Side-chain changes in a minibinder for cytochrome b5 domain-containing protein 1

The target was the eukaryotic cytochrome b5 domain-containing protein 1.

Target sequence: MPRYYTPHEVRAHCFEDDAYVSINGKVLDITPLIQMYQGTRYASLLQPLILAAGTDMTHLLDKKTMDFKTCIDPETGFRTYAQPFGRFAHTPTVLPDSSIDLSYEVPWWQDERYVIGQLTRKTRKIRIVNTLNGHEHTLEVCSEETLREIVMTRYLSHNAHALSYTWRRLDSEPRDLDMDKTLDENGVLDESEEFESLGLNADYYIPALHLYYDDDLTEA

Starting minibinder sequence: MSSDPDDFGGYTRAEQKDIVRSEIVRVELELLKEFKKMAEEAGDDDDDDDDDDDDEETIRELKEGAAEAVMQFKQLFEEKFDDDDDDDEDD

The predicted pose of the binder on its target:
Amino acid sequence: MPRYYTPHEVRAHCFEDDAYVSINGKVLDITPLIQMYQGTRYASLLQPLILAAGTDMTHLLDKKTMDFKTCIDPETGFRTYAQPFGRFAHTPTVLPDSSIDLSYEVPWWQDERYVIGQLTRKTRKIRIVNTLNGHEHTLEVCSEETLREIVMTRYLSHNAHALSYTWRRLDSEPRDLDMDKTLDENGVLDESEEFESLGLNADYYIPALHLYYDDDLTEA
Amino acid sequence: MSSDPDDFGGYTRAEQKDIVRSEIVRVELELLKEFKKMAEEAGDDDDDDDDDDDDEETIRELKEGAAEAVMQFKQLFEEKFDDDDDDDEDD
């Protein structure tokens, strides 16, 4: 069961002690990599990674080789990596020196040990309305998540008991929501692309889910 | 004055607001789809024997009527849900 992340969530992990990146739809936690080099002779390799934390690196990768793209350095005329903040750890150099770490078996961007989940193919927004206290929260969520996963991942910080409540959508035909289905499978459709095709803002209407403290529908 | 105005119809004010808002969006979406369809069908036909402006006027009147209906619906929605703050008699 893969965990899904939005681009905004990846961007929020942009610190030396809390660093994510995304590559080819995978989300990597590179914090252990950064920590491994702190206080070692390889510490000079850390700043490019720290500066890249929170970003998507897919455009830097050659799809055929699965290695970082190269370019010609205009000052030296030699091939170098097209990396925005300097050479990343595990990328080879043209000339060996003592700052190169050659002890790894698999470069970090190909190492599944750093993968923590998947980047969502489509983010969407919902509103969660607590009918008891009237509080409303707008959440950015992943289209692939079930309602249970959305609540566990993104809403419990606002209401720790949310999984024990009844969830409903209210439109012309109100109905209870299934916690083990996605929003689309529950009939809560993402109309943002249709809005844009008609010249409207993607957020013209954000669907609401209503949260009930007690189950008004008896399940026996 | 025995009834809570938020309790009419078995829905709270917040629930009614979202029910009505979703219906307004559906109506607007259907109207915009129809206008897009009419514009695409009309865009190719430049010259015909029937050069009266009756078809353009009829289409314009339909667009104006649909827009007016949506505006009236939105106004009723706003009046219904913005009328919570009646003045207290204890000025």

Nothing was measured in the laboratory: all structures were computed, and each effect was judged from the predicted interface.

The change L31I, in the binder's first helix, was expected to leave affinity about the same. Neither the starting design nor this variant could be placed on the target with confidence, so there were no reliable contacts to compare. The starting design remained the parent sequence.

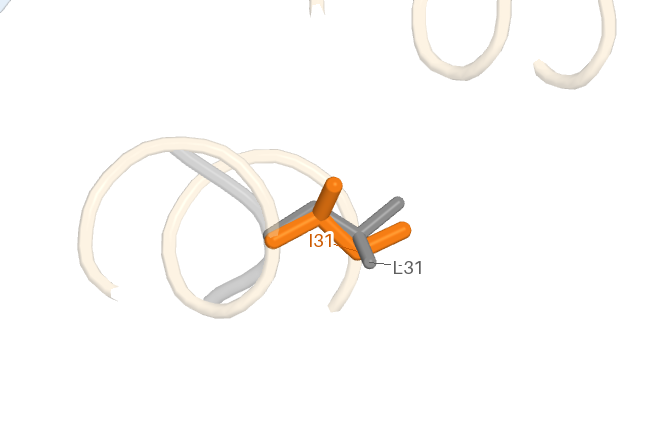
Close-up of L31I, in the scheme of old side chain gray, new side chain orange and target residues blue, with no target residue near enough to be drawn. Here and below, any dashes link polar atoms that lie close in one sampled model; only those that persist from model to model count as bonds in the text.

A variant combining L32F and K33E, in the same helix, was expected to reduce affinity. One change introduced a bulky ring and the other reversed a charge, but the binding mode remained uncertain and the loss could not be traced to either. Both were discarded.

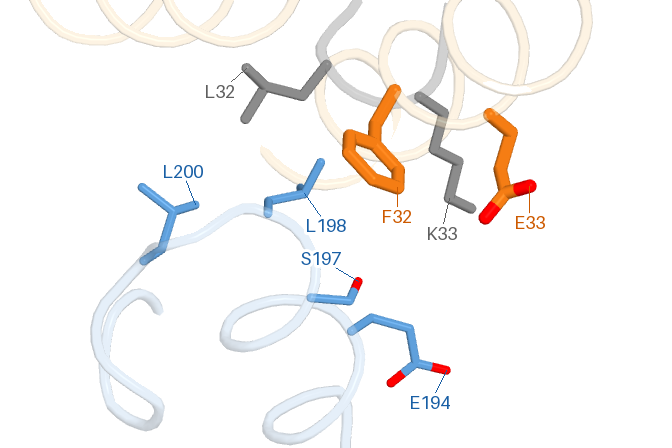
Close-up of L32F and K33E with target residues E194, S197, L198 and L200.

With E89A, in the binder's C-terminal tail, affinity was expected to stay much as it was. Removing one carboxylate from this very acidic stretch did not settle the binder on the target, and the change was dropped.

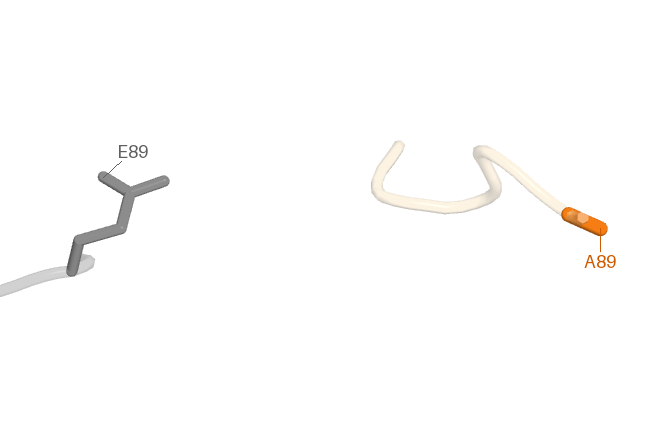
Close-up of E89A, with the old binder laid onto the new pose and no target residue close enough to show.

The change K33R was expected to enhance affinity. The model now placed the binder with confidence, and R33 formed a salt bridge with E194 on a target helix. Lysine is also positive, but arginine reaches slightly farther and can offer a carboxylate paired hydrogen bonds, which may have helped fix the binder's position. This variant became the parent sequence.

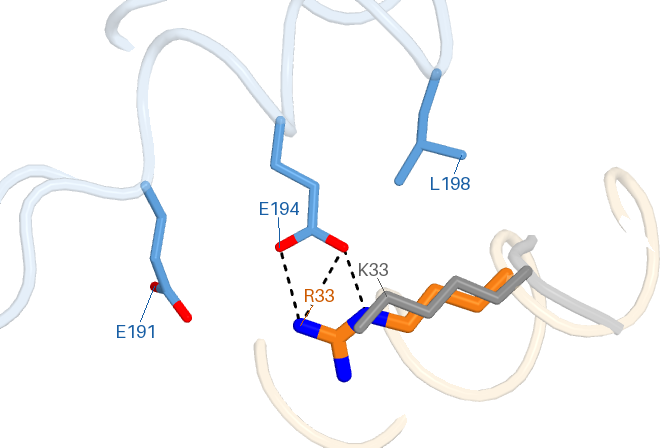
Close-up of K33R with target residues E191, E194 and L198.

Together, R26M and R33M in the first helix were expected to reduce affinity. The complex became uncertain again. In the parent sequence, R26 had made no consistent contact, whereas R33 had paired with target E194. Methionine cannot form a salt bridge, so position 33 was the likelier cause, although the changes were not separated. Both arginines were retained.

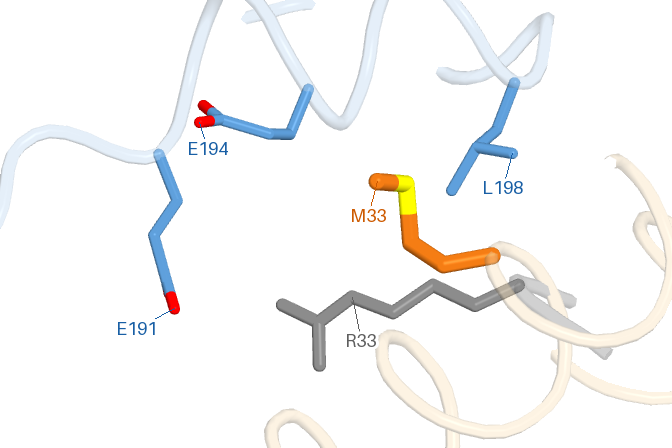
Close-up of R33M with target residues E191, E194 and L198.

The next variant carried E15R and R21K, also in the first helix, and was expected to reduce affinity. E15 had rested against target L170 and Y212 and made a hydrogen bond to the latter. R21 had lain against target Y205 and made a hydrogen bond to the backbone of target Y204. The variant had no dependable binding mode. Replacing an acceptor with a large cation at 15, or shortening the donor at 21, could each have been responsible, and neither change was kept.

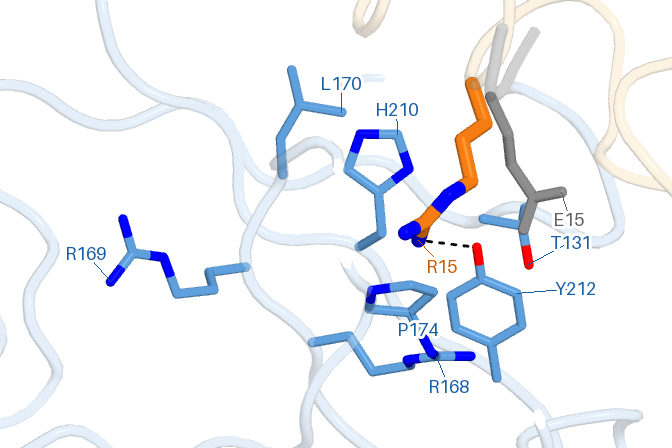
Close-up of E15R with target residues including R168, L170, H210 and Y212.

For E28I in the first helix and D86H near the C terminus, the expected affinity was essentially unchanged. E28 had both touched target Y204 and formed a hydrogen bond with it, while isoleucine preserved only the packing. Position 86 had no regular partner in either form. The hydrogen bond thus seemed dispensable, or was offset by nonpolar contact. The parent sequence stayed as it was.

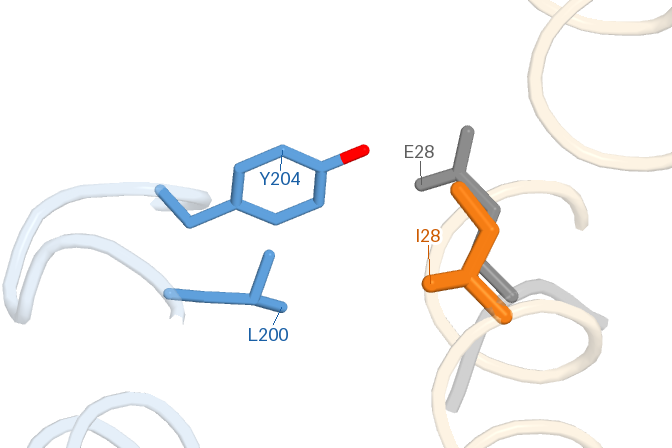
Close-up of E28I with target residues L200 and Y204.

Pairing I19M in the first helix with K74L in the second was expected to enhance affinity greatly. I19 had touched target L170, and methionine also reached P174 in the same loop. K74 had only grazed target Y204, whereas leucine packed against it. Nearby, binder M71 came to rest on target L200 and Y204, and the backbone of binder V70 gained a hydrogen bond to Y204, although binder E28 no longer packed on that tyrosine. Replacing a charge with a nonpolar side chain beside the aromatic ring plausibly let the second helix settle there, but this variant alone could not apportion the gain. Both changes entered the parent sequence.

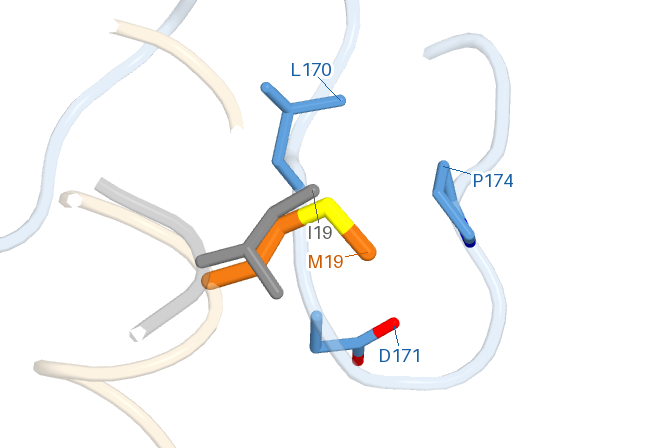
Close-up of I19M with target residues L170, D171 and P174.

The changes D18E and M71V, one in each helix, were expected to enhance affinity. D18 had formed a salt bridge with target R127 and both packed against and hydrogen-bonded to target H210. Glutamate, longer by one methylene, kept the salt bridge and the packing, moved its hydrogen bond to target Y205 and also touched target A208. The smaller V71 stayed on target Y204 but lost target L200. The added reach at 18 was a plausible explanation, though neither change was tested alone. Both were carried forward.

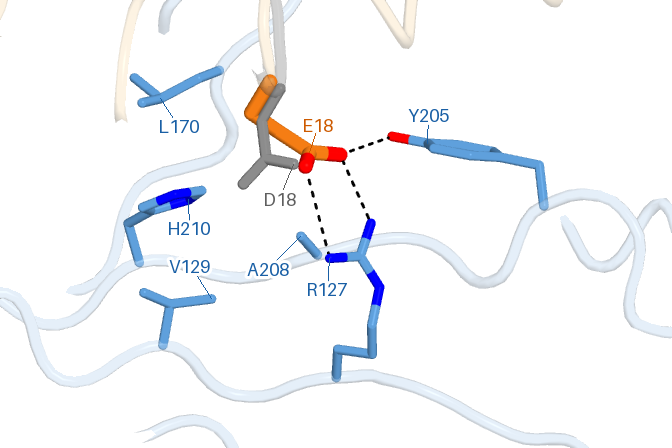
Close-up of D18E with target residues including R127, Y205, A208 and H210.

At the end of the second helix, D85A was expected to enhance affinity. Neither residue made a lasting contact with the target, so the contacts did not explain the gain. Alanine favors a helix more than aspartate does, and the effect may have been indirect. The variant became the new parent sequence.

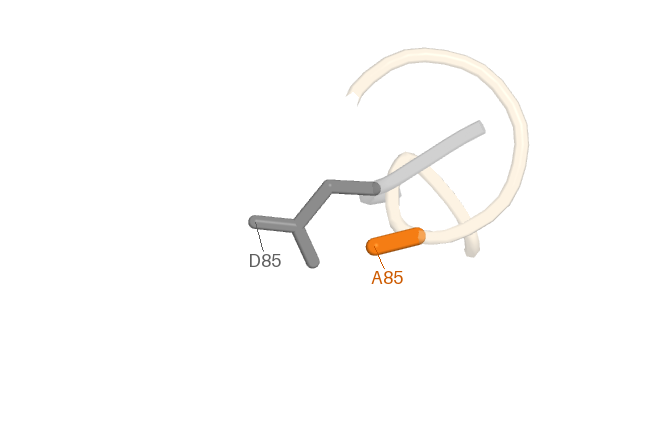
Close-up of D85A, with no target residue near enough to appear.

The change E28Q was expected to have little effect on affinity. Glutamine kept the hydrogen bond that glutamate had made to target Y204. Taken with the earlier isoleucine variant, this suggested that position 28 did not need a negative charge. E28 stayed in the parent sequence.

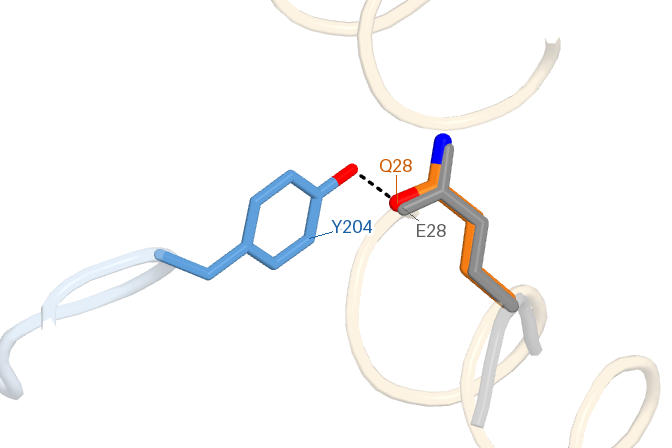
Close-up of E28Q with target residue Y204.

When R33A was combined with L74I, the variant was expected to reduce affinity. The salt bridge to target E194 disappeared, and alanine merely brushed target L198, while I74 still packed against target Y204. Elsewhere, binder Y11 gained a hydrogen bond to target R175, and binder E18 and S22 packed on target Y205, but binder M19 lost target P174 and binder L29 lost target E191. The missing salt bridge was the likeliest cause, though a cost from isoleucine's different branching could not be excluded. Neither change was adopted.

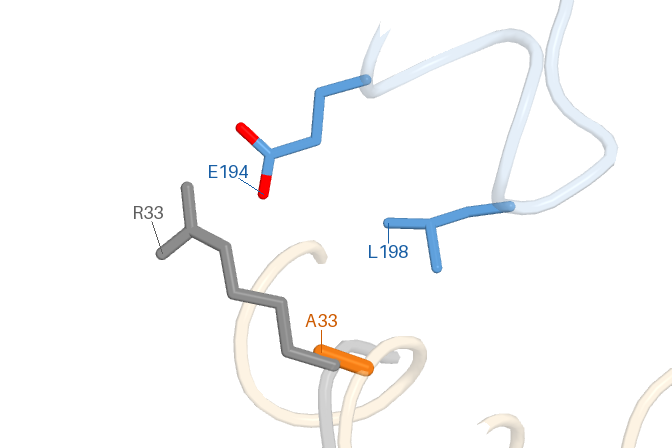
Close-up of R33A with target residues E194 and L198.

In the second helix, V71R and Q75R were together expected to reduce affinity sharply. V71 had packed on target Y204. Arginine instead lay against target L200 and donated a hydrogen bond to the backbone of target G199, and binder L29 lost its contact with target E194. Position 75 had no steady partner before or after. Since both methionine and valine at 71 had rested on the tyrosine, a long charged side chain probably suited this spot poorly, though R75 may have contributed. The variant was set aside.

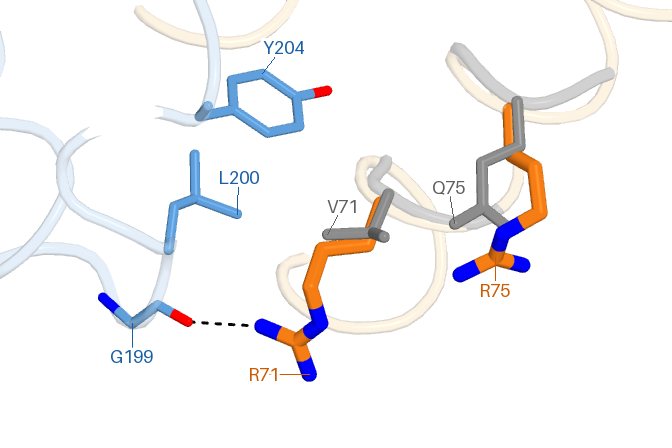
Close-up of V71R and Q75R with target residues G199, L200 and Y204.

The single change S22V, in the first helix, was expected to reduce affinity. Serine had sat against target D171, and valine kept that contact while adding one with target Y205. The extra contact evidently brought no net benefit, perhaps because a branched, nonpolar side chain crowded the loop or shielded the aspartate from water. S22 was retained.

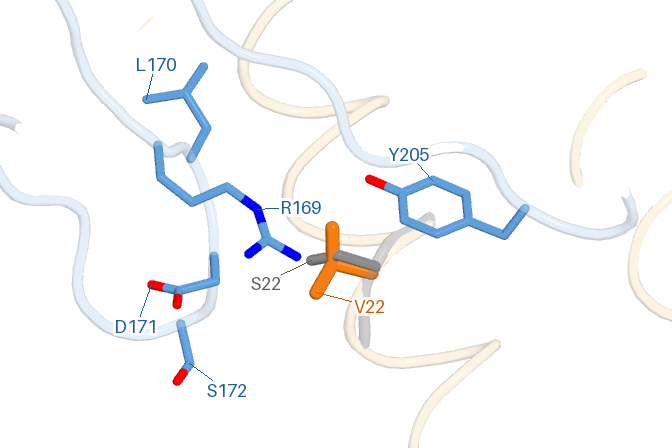
Close-up of S22V with target residues including L170, D171 and Y205.

One position along, E23L was expected to reduce affinity by a large margin. Glutamate had made only a marginal contact with target S172, and leucine made no steady contact. Binder R26 gained a salt bridge with target E191 and binder A67 met target G199, while binder L29 lost target E191. These shifts suggested that the binder sat differently, but they did not explain the size of the loss. The parent sequence kept E23.

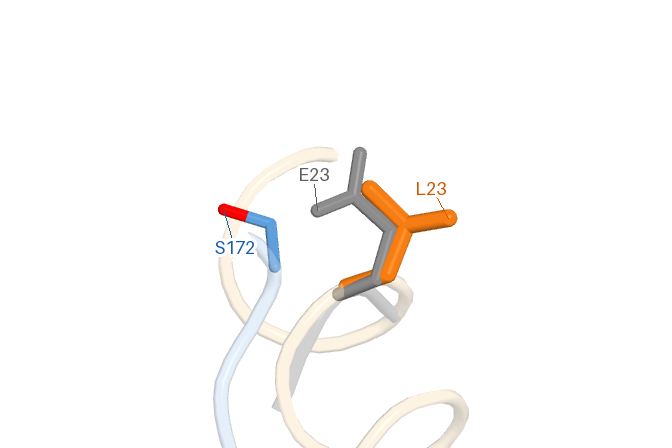
Close-up of E23L with target residue S172.

A variant with M19I and D55G was expected to leave affinity nearly unaltered. Restoring isoleucine preserved the contact with target L170 and gave up the one with target P174. Position 55, in the second helix, made no consistent contact in either form. Unless the two changes cancelled, methionine's extra reach mattered little, which pointed to K74L as the main source of the earlier large gain. Neither change was taken up.

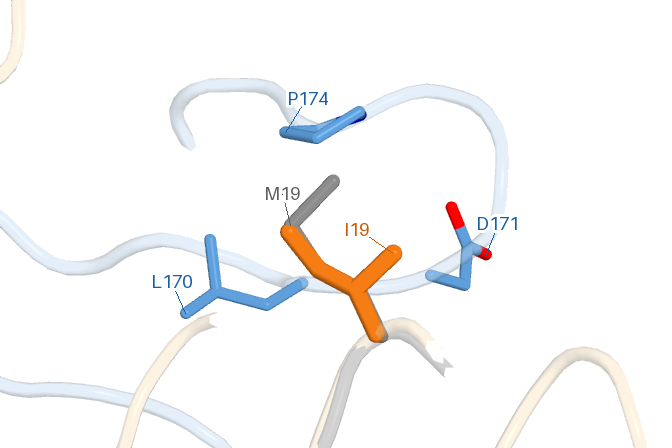
Close-up of M19I with target residues L170, D171 and P174.

Near the N terminus, D4N was expected to make no appreciable difference to affinity. This loop position had no stable contact with the target as either an acid or an amide, and the parent sequence was left alone.

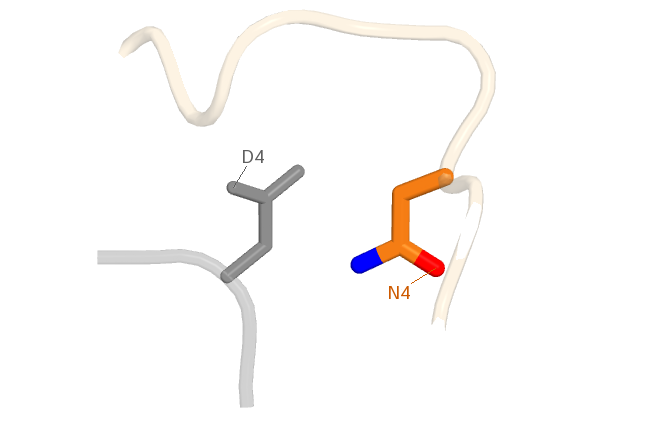
Close-up of D4N, with the old binder superposed on the new pose and no target residue within drawing range.

The change L32P was expected to reduce affinity severely. L32 had packed against target L198 and L200, and with proline the binder could no longer be placed reliably. Proline lacks both leucine's reach and the backbone NH needed for helical hydrogen bonding, so it probably removed a hydrophobic contact and distorted the first helix next to R33. It was rejected.

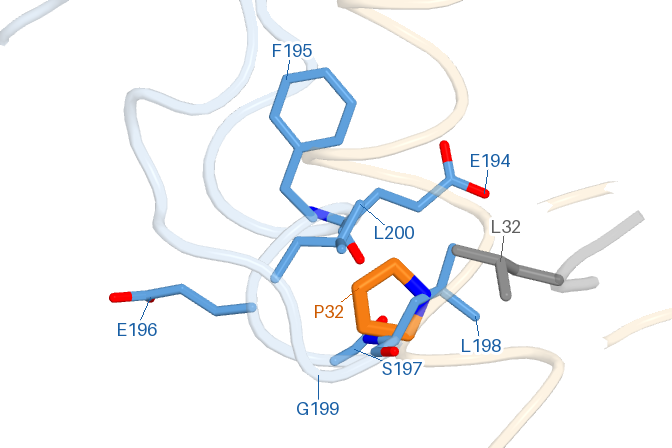
Close-up of L32P, with the variant laid onto the earlier design's pose and target residues including E194, L198 and L200.

The best design overall carried D18E, I19M, K33R, M71V, K74L and D85A. It had a confidently modelled interface and was expected to bind far more strongly than the starting design.

Final minibinder sequence: MSSDPDDFGGYTRAEQKEMVRSEIVRVELELLREFKKMAEEAGDDDDDDDDDDDDEETIRELKEGAAEAVVQFLQLFEEKFDDDADDDEDD

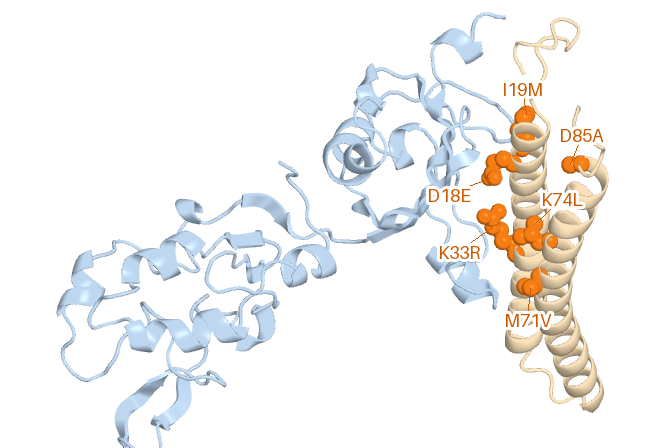
The whole final complex, with the target pale blue, the binder pale orange and the side chains that differ from the start as orange spheres.

The predictions favored a long first helix with charged partners on either side of a largely nonpolar middle. At one end, binder E18 paired with target R127 and hydrogen-bonded to target Y205, while binder E15 hydrogen-bonded to target Y212. At the other, arginine at binder position 33 paired with target E194, the best-supported single interaction. Between them, binder V25 and L29 covered target F195, binder L32 met target L198 and L200, and binder R21 lay on target Y205 despite the nearby like charge of target R127. Methionine or isoleucine at 19 served to cover target L170, and the small, polar serine at 22 was preferred to valine beside target D171.

On the second helix, the predictions favored nonpolar side chains at 71 and 74 against target Y204, with the backbone of binder V70 supplying a hydrogen bond. Position 28 was tolerant, and alanine at 85 helped for reasons the contacts did not reveal. The predictions argued against proline at 32, valine at 22 and leucine at 23. With less certainty, because the changes came in pairs, they also argued against giving up arginine at 33, placing arginine at 71, or disturbing E15 and R21.